# Fitting a minibinder to the tail of a polymer-forming cytoskeletal protein

The surface our binder covers lies at the C-terminal end of the target sequence, where short strands and loops present a mixture of hydrophobic and charged side chains. The target is a bacterial polymer-forming cytoskeletal protein, or possibly one domain of it, and the binder is an 89-residue minibinder.

Target sequence: MAIRQERRDPSFLQASPRTVLSPETAVSGKLTFDLPVKIDSRFTGEVKASELLVVGPNAEVEAKISARDLQIEGNLVGTVRVSGWIEILPGGHFRGEIEAGRLRVYPGGLFEGKGNLSLP

Starting binder: DLKGFLFIRAFAIPEEQLEEYLEKVRKRKILGIERESDNVLWIRIDPDDKGEEEAEDEGDYEEAYIVIERFPLGNSFVYQIFILKKPKQ

Computed backbone of the complex, before any changes:
Amino acid sequence: MAIRQERRDPSFLQASPRTVLSPETAVSGKLTFDLPVKIDSRFTGEVKASELLVVGPNAEVEAKISARDLQIEGNLVGTVRVSGWIEILPGGHFRGEIEAGRLRVYPGGLFEGKGNLSLP
Amino acid sequence: DLKGFLFIRAFAIPEEQLEEYLEKVRKRKILGIERESDNVLWIRIDPDDKGEEEAEDEGDYEEAYIVIERFPLGNSFVYQIFILKKPKQ
Repeated sequence: MAIRQERRDPSFLQASPRTVLSPETAVSGKLTFDLPVKIDSRFTGEVKASELLVVGPNAEVEAKISARDLQIEGNLVGTVRVSGWIEILPGGHFRGEIEAGRLRVYPGGLFEGKGNLSLP
Repeated sequence: DLKGFLFIRAFAIPEEQLEEYLEKVRKRKILGIERESDNVLWIRIDPDDKGEEEAEDEGDYEEAYIVIERFPLGNSFVYQIFILKKPKQ
């Protein structure tokens, strides 16, 4: 089952992501967003975000992700293509393949896999 | 500039754990050390050498590095650790 959400938010604040999948849910499909959003549930599939995507602390995501920026606070497995920054915050764990401009990992965060990144 | 290298692991430690981590690094087969700046250190290691963080990696490599980059957070530093390895052809 594929789920595509159309976003309309006339009062949206660009720096504040909205939670679109809550922890009590489990969803599979293809999601497309044009605003900063947070997935905080079990999800399998594909996500295309033109802005910031946050994988929340309660998330268990297995997906192909494209985004401008990505923050990981929970569990992510898959393939990620990000044009800007990937940040792995405390509690965040990413396993898989990434292409990104820059990666930042905080204590308690972990990346395992393959990547094409810019390094200092 | 690092084409062909894989990020085997990326993790980070707070400043108070740096000395403990450096003890582990000293047990590696170090081939060279280069300081690129006050905040970035590259440590070239024997590509056949494996530490705890990469013990389950079964790849075959011709070059390997531990890269340590720090950045400020609050009143201290966070130290990012990258394990980079270049596969044999």

Every structure and outcome here is computed, and none is measured in an experiment. Each round compares a variant with the parent, the best design so far. Mutations are always in the binder, and residues belong to the binder unless labelled as the target's.

## Strands 1 and 5

Round 1. Is Q80->R predicted to improve binding, or is it a liability?

Result: It's a serious liability. On strand 5, Q80 lies against target R104 and hydrogen-bonds to the backbone of target V105. With arginine, no reliable complex emerges. A likely reason is that the longer side chain fits that hydrogen bond poorly, while also bringing two positive charges together.

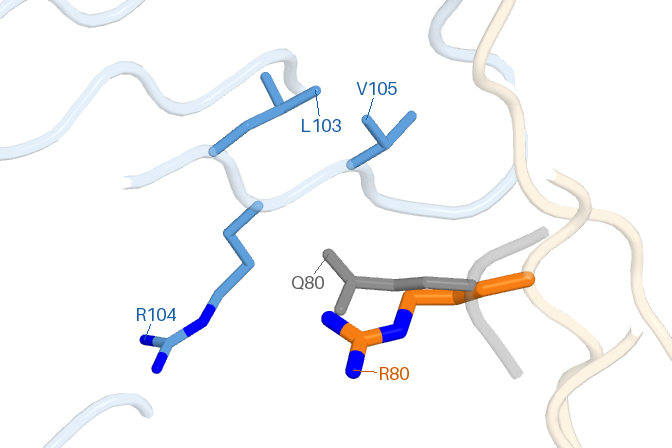
Q80->R beside target L103, R104 and V105, with the old side chain gray, the new one orange and target residues blue. Throughout, dashed lines are the polar contacts of just the one model drawn; the description keeps to bonds found in a majority of the models.

Round 2. In which direction does A10->M push predicted binding?

Result: Sharply downward. A10, on strand 1, rests against target F111, and their backbones are hydrogen-bonded. The methionine variant cannot be placed with confidence, which suggests that the paired strands leave little room for a long side chain.

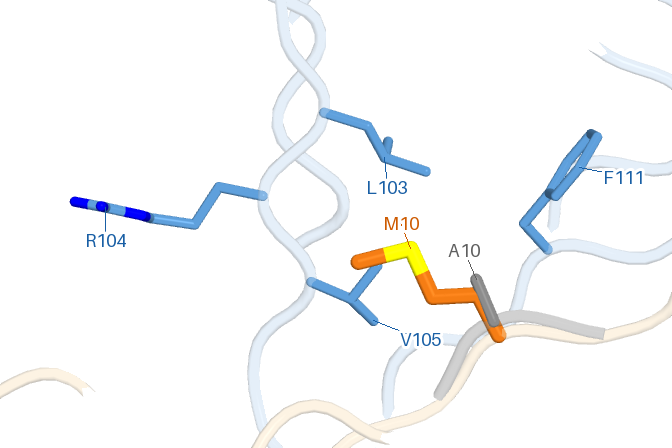
A10->M laid onto the parent's pose, with target L103, R104, V105 and F111.

Round 3. Does F11->V strengthen modelled binding?

Result: No, it gets much weaker. F11 only grazes target V105, G109 and L110, yet valine leaves no dependable pose. Such light contacts do not explain the loss; perhaps the ring supports the binder's own structure.

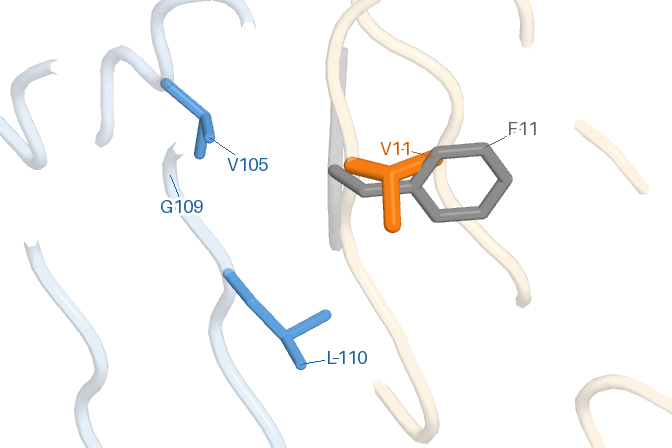
F11->V laid onto the parent's pose, with target V105, G109 and L110.

Round 4. Would we expect Q80->Y to bind less well than the parent?

Result: Yes, it is expected to bind far less well. Glutamine's hold on target R104 and V105 again gives way to an uncertain complex. Tyrosine is uncharged, so repulsion cannot explain both losses here. Glutamine's size and amide group are the likelier requirement.

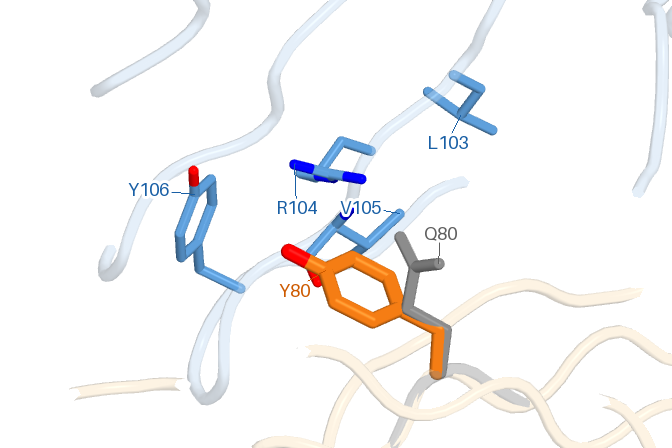
Q80->Y laid onto the parent's pose, with target L103 through Y106.

Round 5. For predicted binding, is F11->Q + A12->M an upgrade or a downgrade?

Result: A steep downgrade. In the parent, F11 skims the target while A12 nestles against target V105, Y106 and P107. The variant finds no convincing placement. Either the lost ring or the added bulk could be responsible, and this round cannot separate them.

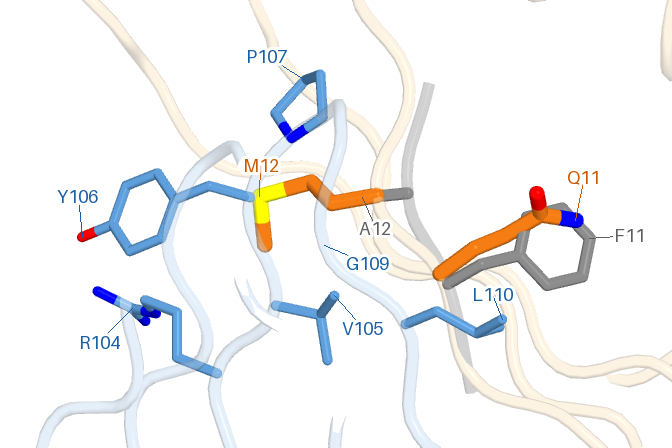
F11->Q + A12->M laid onto the parent's pose, with target R104 through P107, G109 and L110.

Round 6. Is I13->V predicted to improve recognition of the target?

Result: Yes, greatly, and the variant becomes the parent. Both side chains merely brush target P107. Elsewhere, R9 gains a salt bridge to target E112, and A12 loses its contact with target V105. Trimming one carbon may let strand 1 settle differently, since the local contact offers no explanation.

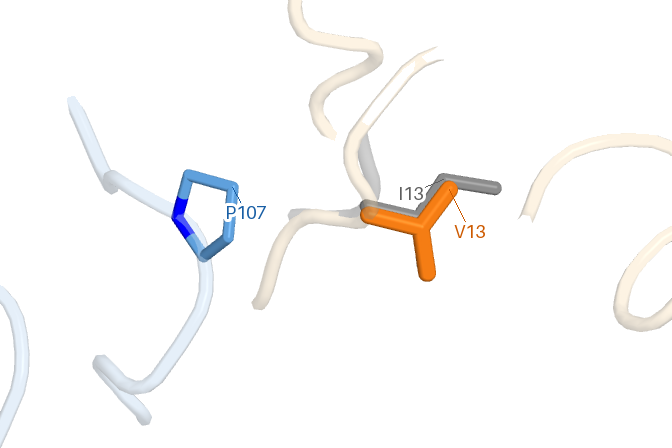
I13->V beside target P107.

## Strand 1 alongside strands 3 and 4

Round 7. Does F7->I + L73->D improve computed binding, or is it a liability?

Result: It's a major liability. F7 pairs with the backbone of target G115 and leans on target L117, while L73, on strand 4, covers target Y106. The variant has no trustworthy pose. A charge against that aromatic ring is plausibly costly, but neither mutation is tested alone.

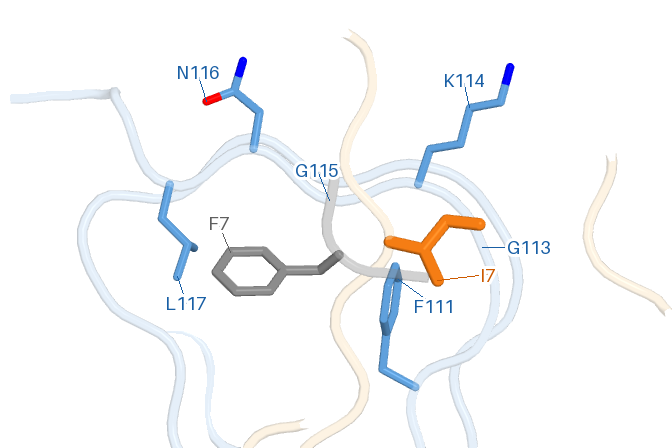
F7->I laid onto the parent's pose, with target F111 and G113 through L117.

Round 8. Which way does W42->Y move predicted binding?

Result: Upward, so Y42 is carried forward. Neither residue keeps a steady contact with the target from this strand 3 position, which leaves the gain unexplained.

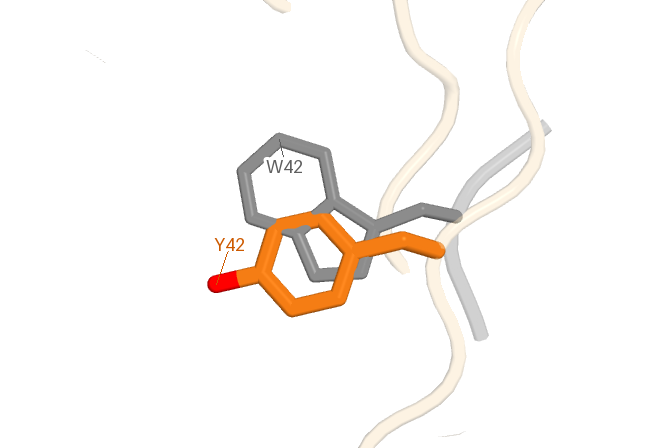
W42->Y, with no target residue close enough to be drawn.

Round 9. On this newer parent, does F11->V strengthen modelled binding?

Result: No, it is again much weaker. Phenylalanine's glancing contacts with target V105, G109 and L110 give way to an unreliable complex. The need for F11 seems to persist through the changes at positions 13 and 42.

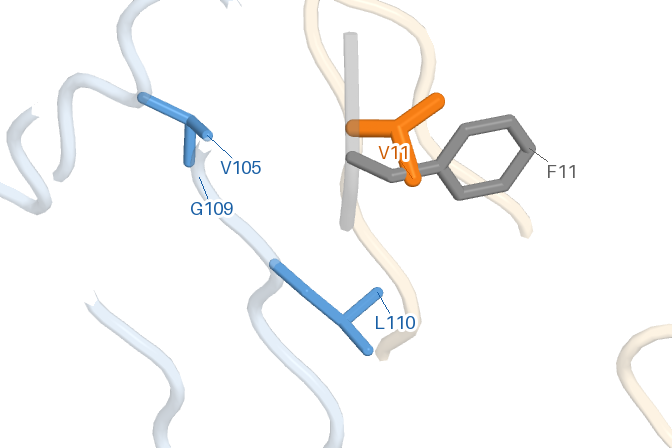
F11->V beside target V105, G109 and L110.

Round 10. Is the F11->I variant expected to bind less well than the parent?

Result: Yes, its predicted binding is much weaker. Isoleucine keeps the same faint contacts as phenylalanine, while R9 now meets target L110 and A12 regains target V105. The contacts thus fail to explain the drop. Together with valine, this suggests that a branched aliphatic side chain cannot stand in for the ring.

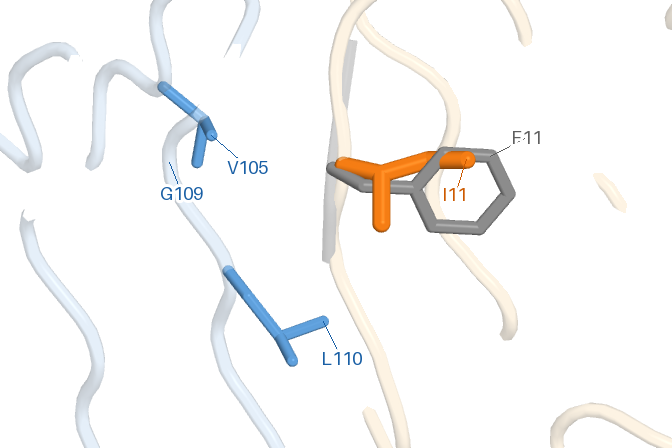
F11->I beside target V105, G109 and L110.

Round 11. Is F71->Q an upgrade or a downgrade for computed binding?

Result: A large downgrade. From strand 4, F71 lies across target R104 and Y106; with glutamine, the binder's placement becomes uncertain. A flat aromatic face suits both arginine and tyrosine, and a flexible amide probably covers them less well.

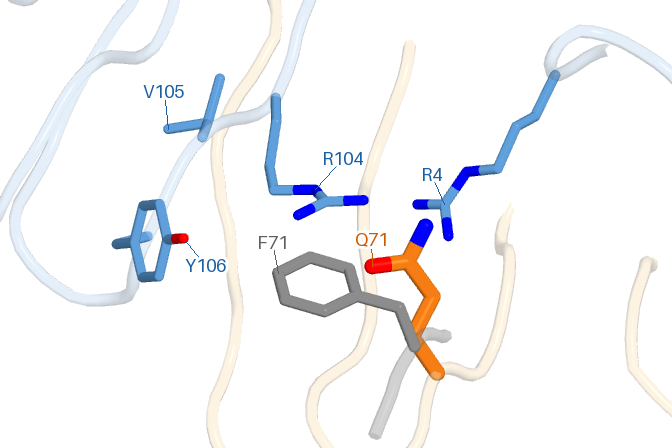
F71->Q beside target R4, R104, V105 and Y106.

Round 12. Does F7->L confer better predicted recognition of the target?

Result: Yes, recognition improves, and L7 joins the parent. Leucine keeps the backbone hydrogen bond to target G115 and the packing against target G115 and L117, and adds target F111. Nearby, I8 replaces L6 against target K114, and A12 regains target V105. A smaller hydrophobic side chain may fit this nonpolar patch more comfortably.

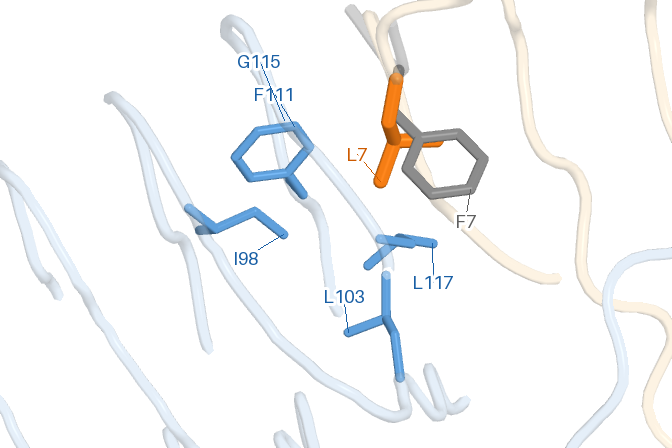
F7->L beside target I98, L103, F111, G115 and L117.

Round 13. Is the reversal Y42->W predicted to improve binding, or is it a liability?

Result: Neither; it's about neutral, and Y42 stays. Tyrosine now grazes target M1, A2 and I3, whereas tryptophan makes no lasting contact. L6 regains target K114, and E56 comes near the like-charged target E112. These changes may offset each other; in any case, tyrosine's earlier advantage appears to depend on context.

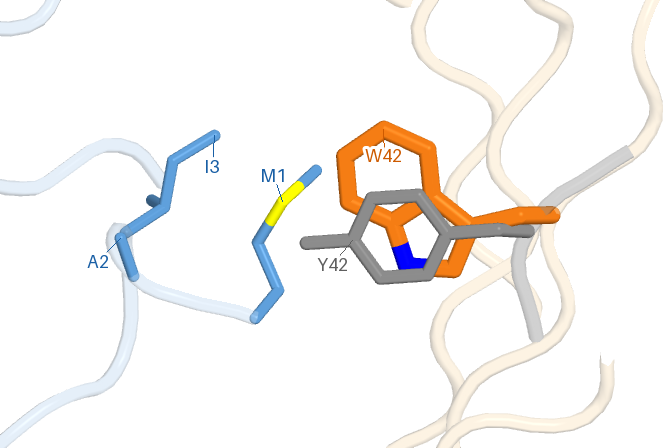
Y42->W beside target M1, A2 and I3.

Round 14. In which direction does L7->V push modelled binding?

Result: Nowhere much, so the parent keeps L7. Valine preserves the contacts with target F111, G115 and L117, including the backbone hydrogen bond. L6 gains target K114, while A12 loses target V105 and L84 loses target I3. Either aliphatic side chain seems sufficient for this patch.

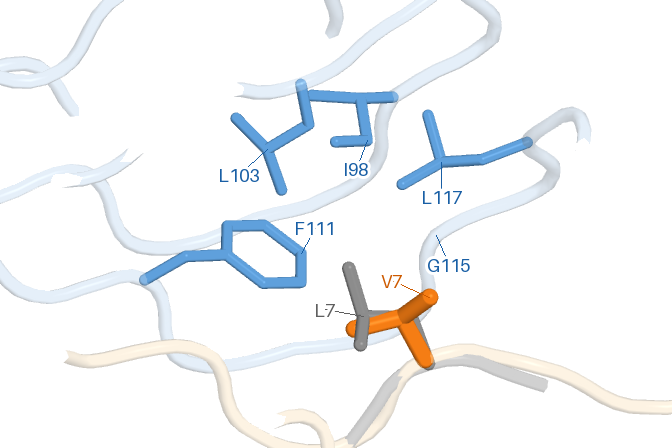
L7->V beside target I98, L103, F111, G115 and L117.

Round 15. With L7 in place, does F71->Q strengthen predicted binding?

Result: No, it gets weaker, though less severely than before. A pose survives this time, but where the ring covers target R104 and Y106, glutamine only skims target Q5 and R104. New contacts elsewhere, including a hydrogen bond from Y61 to target K114, apparently do not make up for the ring.

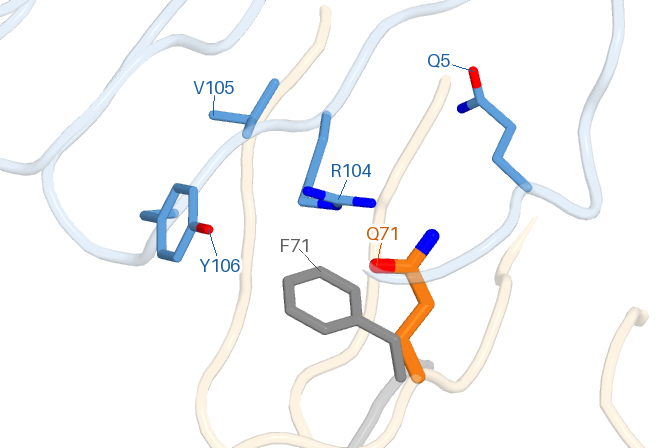
F71->Q beside target Q5, R104, V105 and Y106.

Round 16. Would we expect V40->L to bind less well than the parent?

Result: No, comparable binding is expected, and V40 stays. Neither side chain consistently reaches the target from strand 3. L84 loses its contact with target I3, seemingly at little cost.

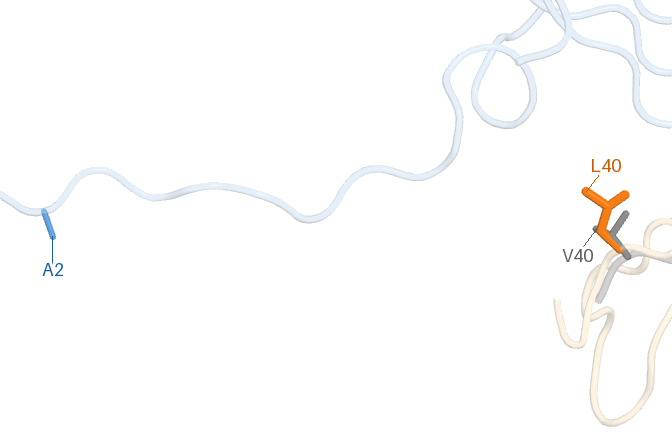
V40->L beside target A2.

## Along the target from P107 to L117

Round 17. For modelled binding, is L7->V + V78->A an upgrade or a downgrade?

Result: An upgrade, and both mutations are kept. V7 retains the backbone bond to target G115 and still meets target F111 and L117. On strand 5, A78 touches target P107, as valine does. The pose shifts: L2 gains target L119, and L6 gains target K114 and N116. Meanwhile, target K114 loses its contact with I8 and its salt bridge with D57, and A12 leaves target V105.

Because L7->V alone is neutral on the same parent, the gain probably comes from V78->A or from the pairing. Smaller side chains may allow the binder to reseat itself.

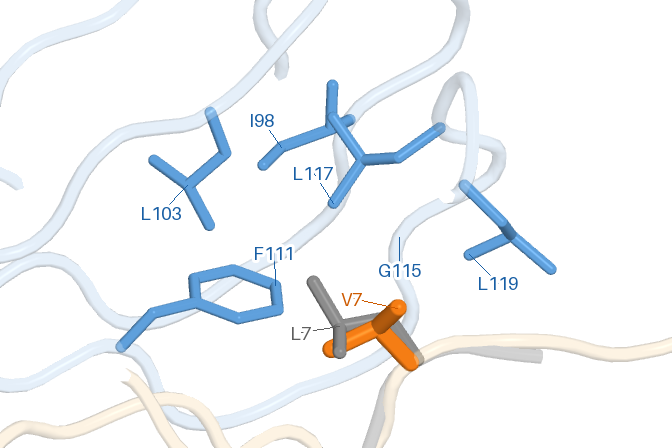
L7->V beside target I98, L103, F111, G115, L117 and L119.

Round 18. Is R9->P predicted to improve recognition of the target?

Result: No, recognition worsens greatly. R9 lies against target E112 and forms a salt bridge with it, whereas proline contacts target L110 instead. The backbone hydrogen bond from I8 to target G113 also disappears, as do the contacts of L6 with target N116 and F82 with target P120. Proline removes the charge, and its constrained backbone probably distorts the strand pairing too.

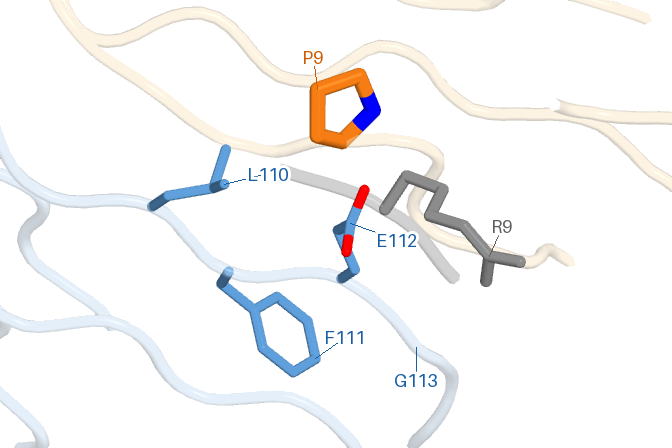
R9->P beside target L110 through G113.

## The whole interface

The best design is the round 17 variant, which carries F7->V + I13->V + W42->Y + V78->A relative to the start. It is predicted to bind far better than the start, with a confidently modelled interface.

Final binder: DLKGFLVIRAFAVPEEQLEEYLEKVRKRKILGIERESDNVLYIRIDPDDKGEEEAEDEGDYEEAYIVIERFPLGNSFAYQIFILKKPKQ

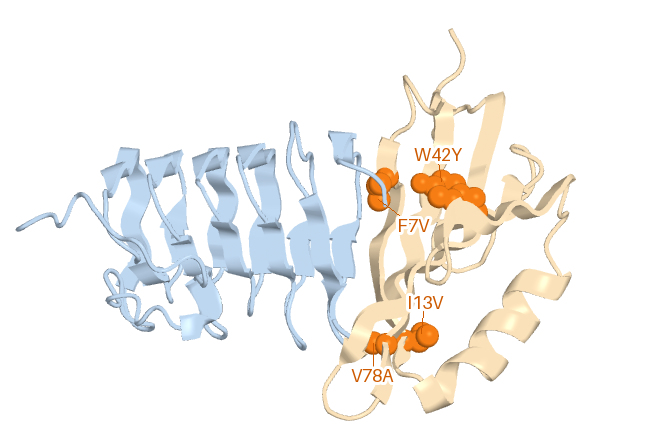
The whole final complex, with the target pale blue, the binder pale orange and the side chains that differ from the start as orange spheres.

So what does this target want from a binder? The predictions favor a strand that pairs with its backbone, joining binder positions 7, 8 and 10 to target G115, G113 and F111. Along that strand, they favor leucine or valine at 7, arginine at 9 opposite target E112, and alanine at 10. They also prefer phenylalanine at 11 and valine at 13, although both hardly touch the target.

Beside the strand, the favored design uses glutamine at 80 to hydrogen-bond with target L103, R104 and V105, and an aromatic ring at 71 to cover target R104 and Y106. A12, L73 and A78 surround target P107, though these positions are varied only in paired mutations. Y42 hydrogen-bonds to the backbone of target P120 in the final model, but the evidence for preferring it is mixed. The salt bridge from E69 to target R104 and the hydrophobic contacts of L2, F82 and L84 with target L119 remain untested.

The predictions argue against proline at 9, methionine at 10, valine or isoleucine at 11, glutamine at 71, and arginine or tyrosine at 80. Overall, they favor modest trimming of side chains that leaves the backbone pairing, the rings at 11 and 71, and the amide at 80 intact.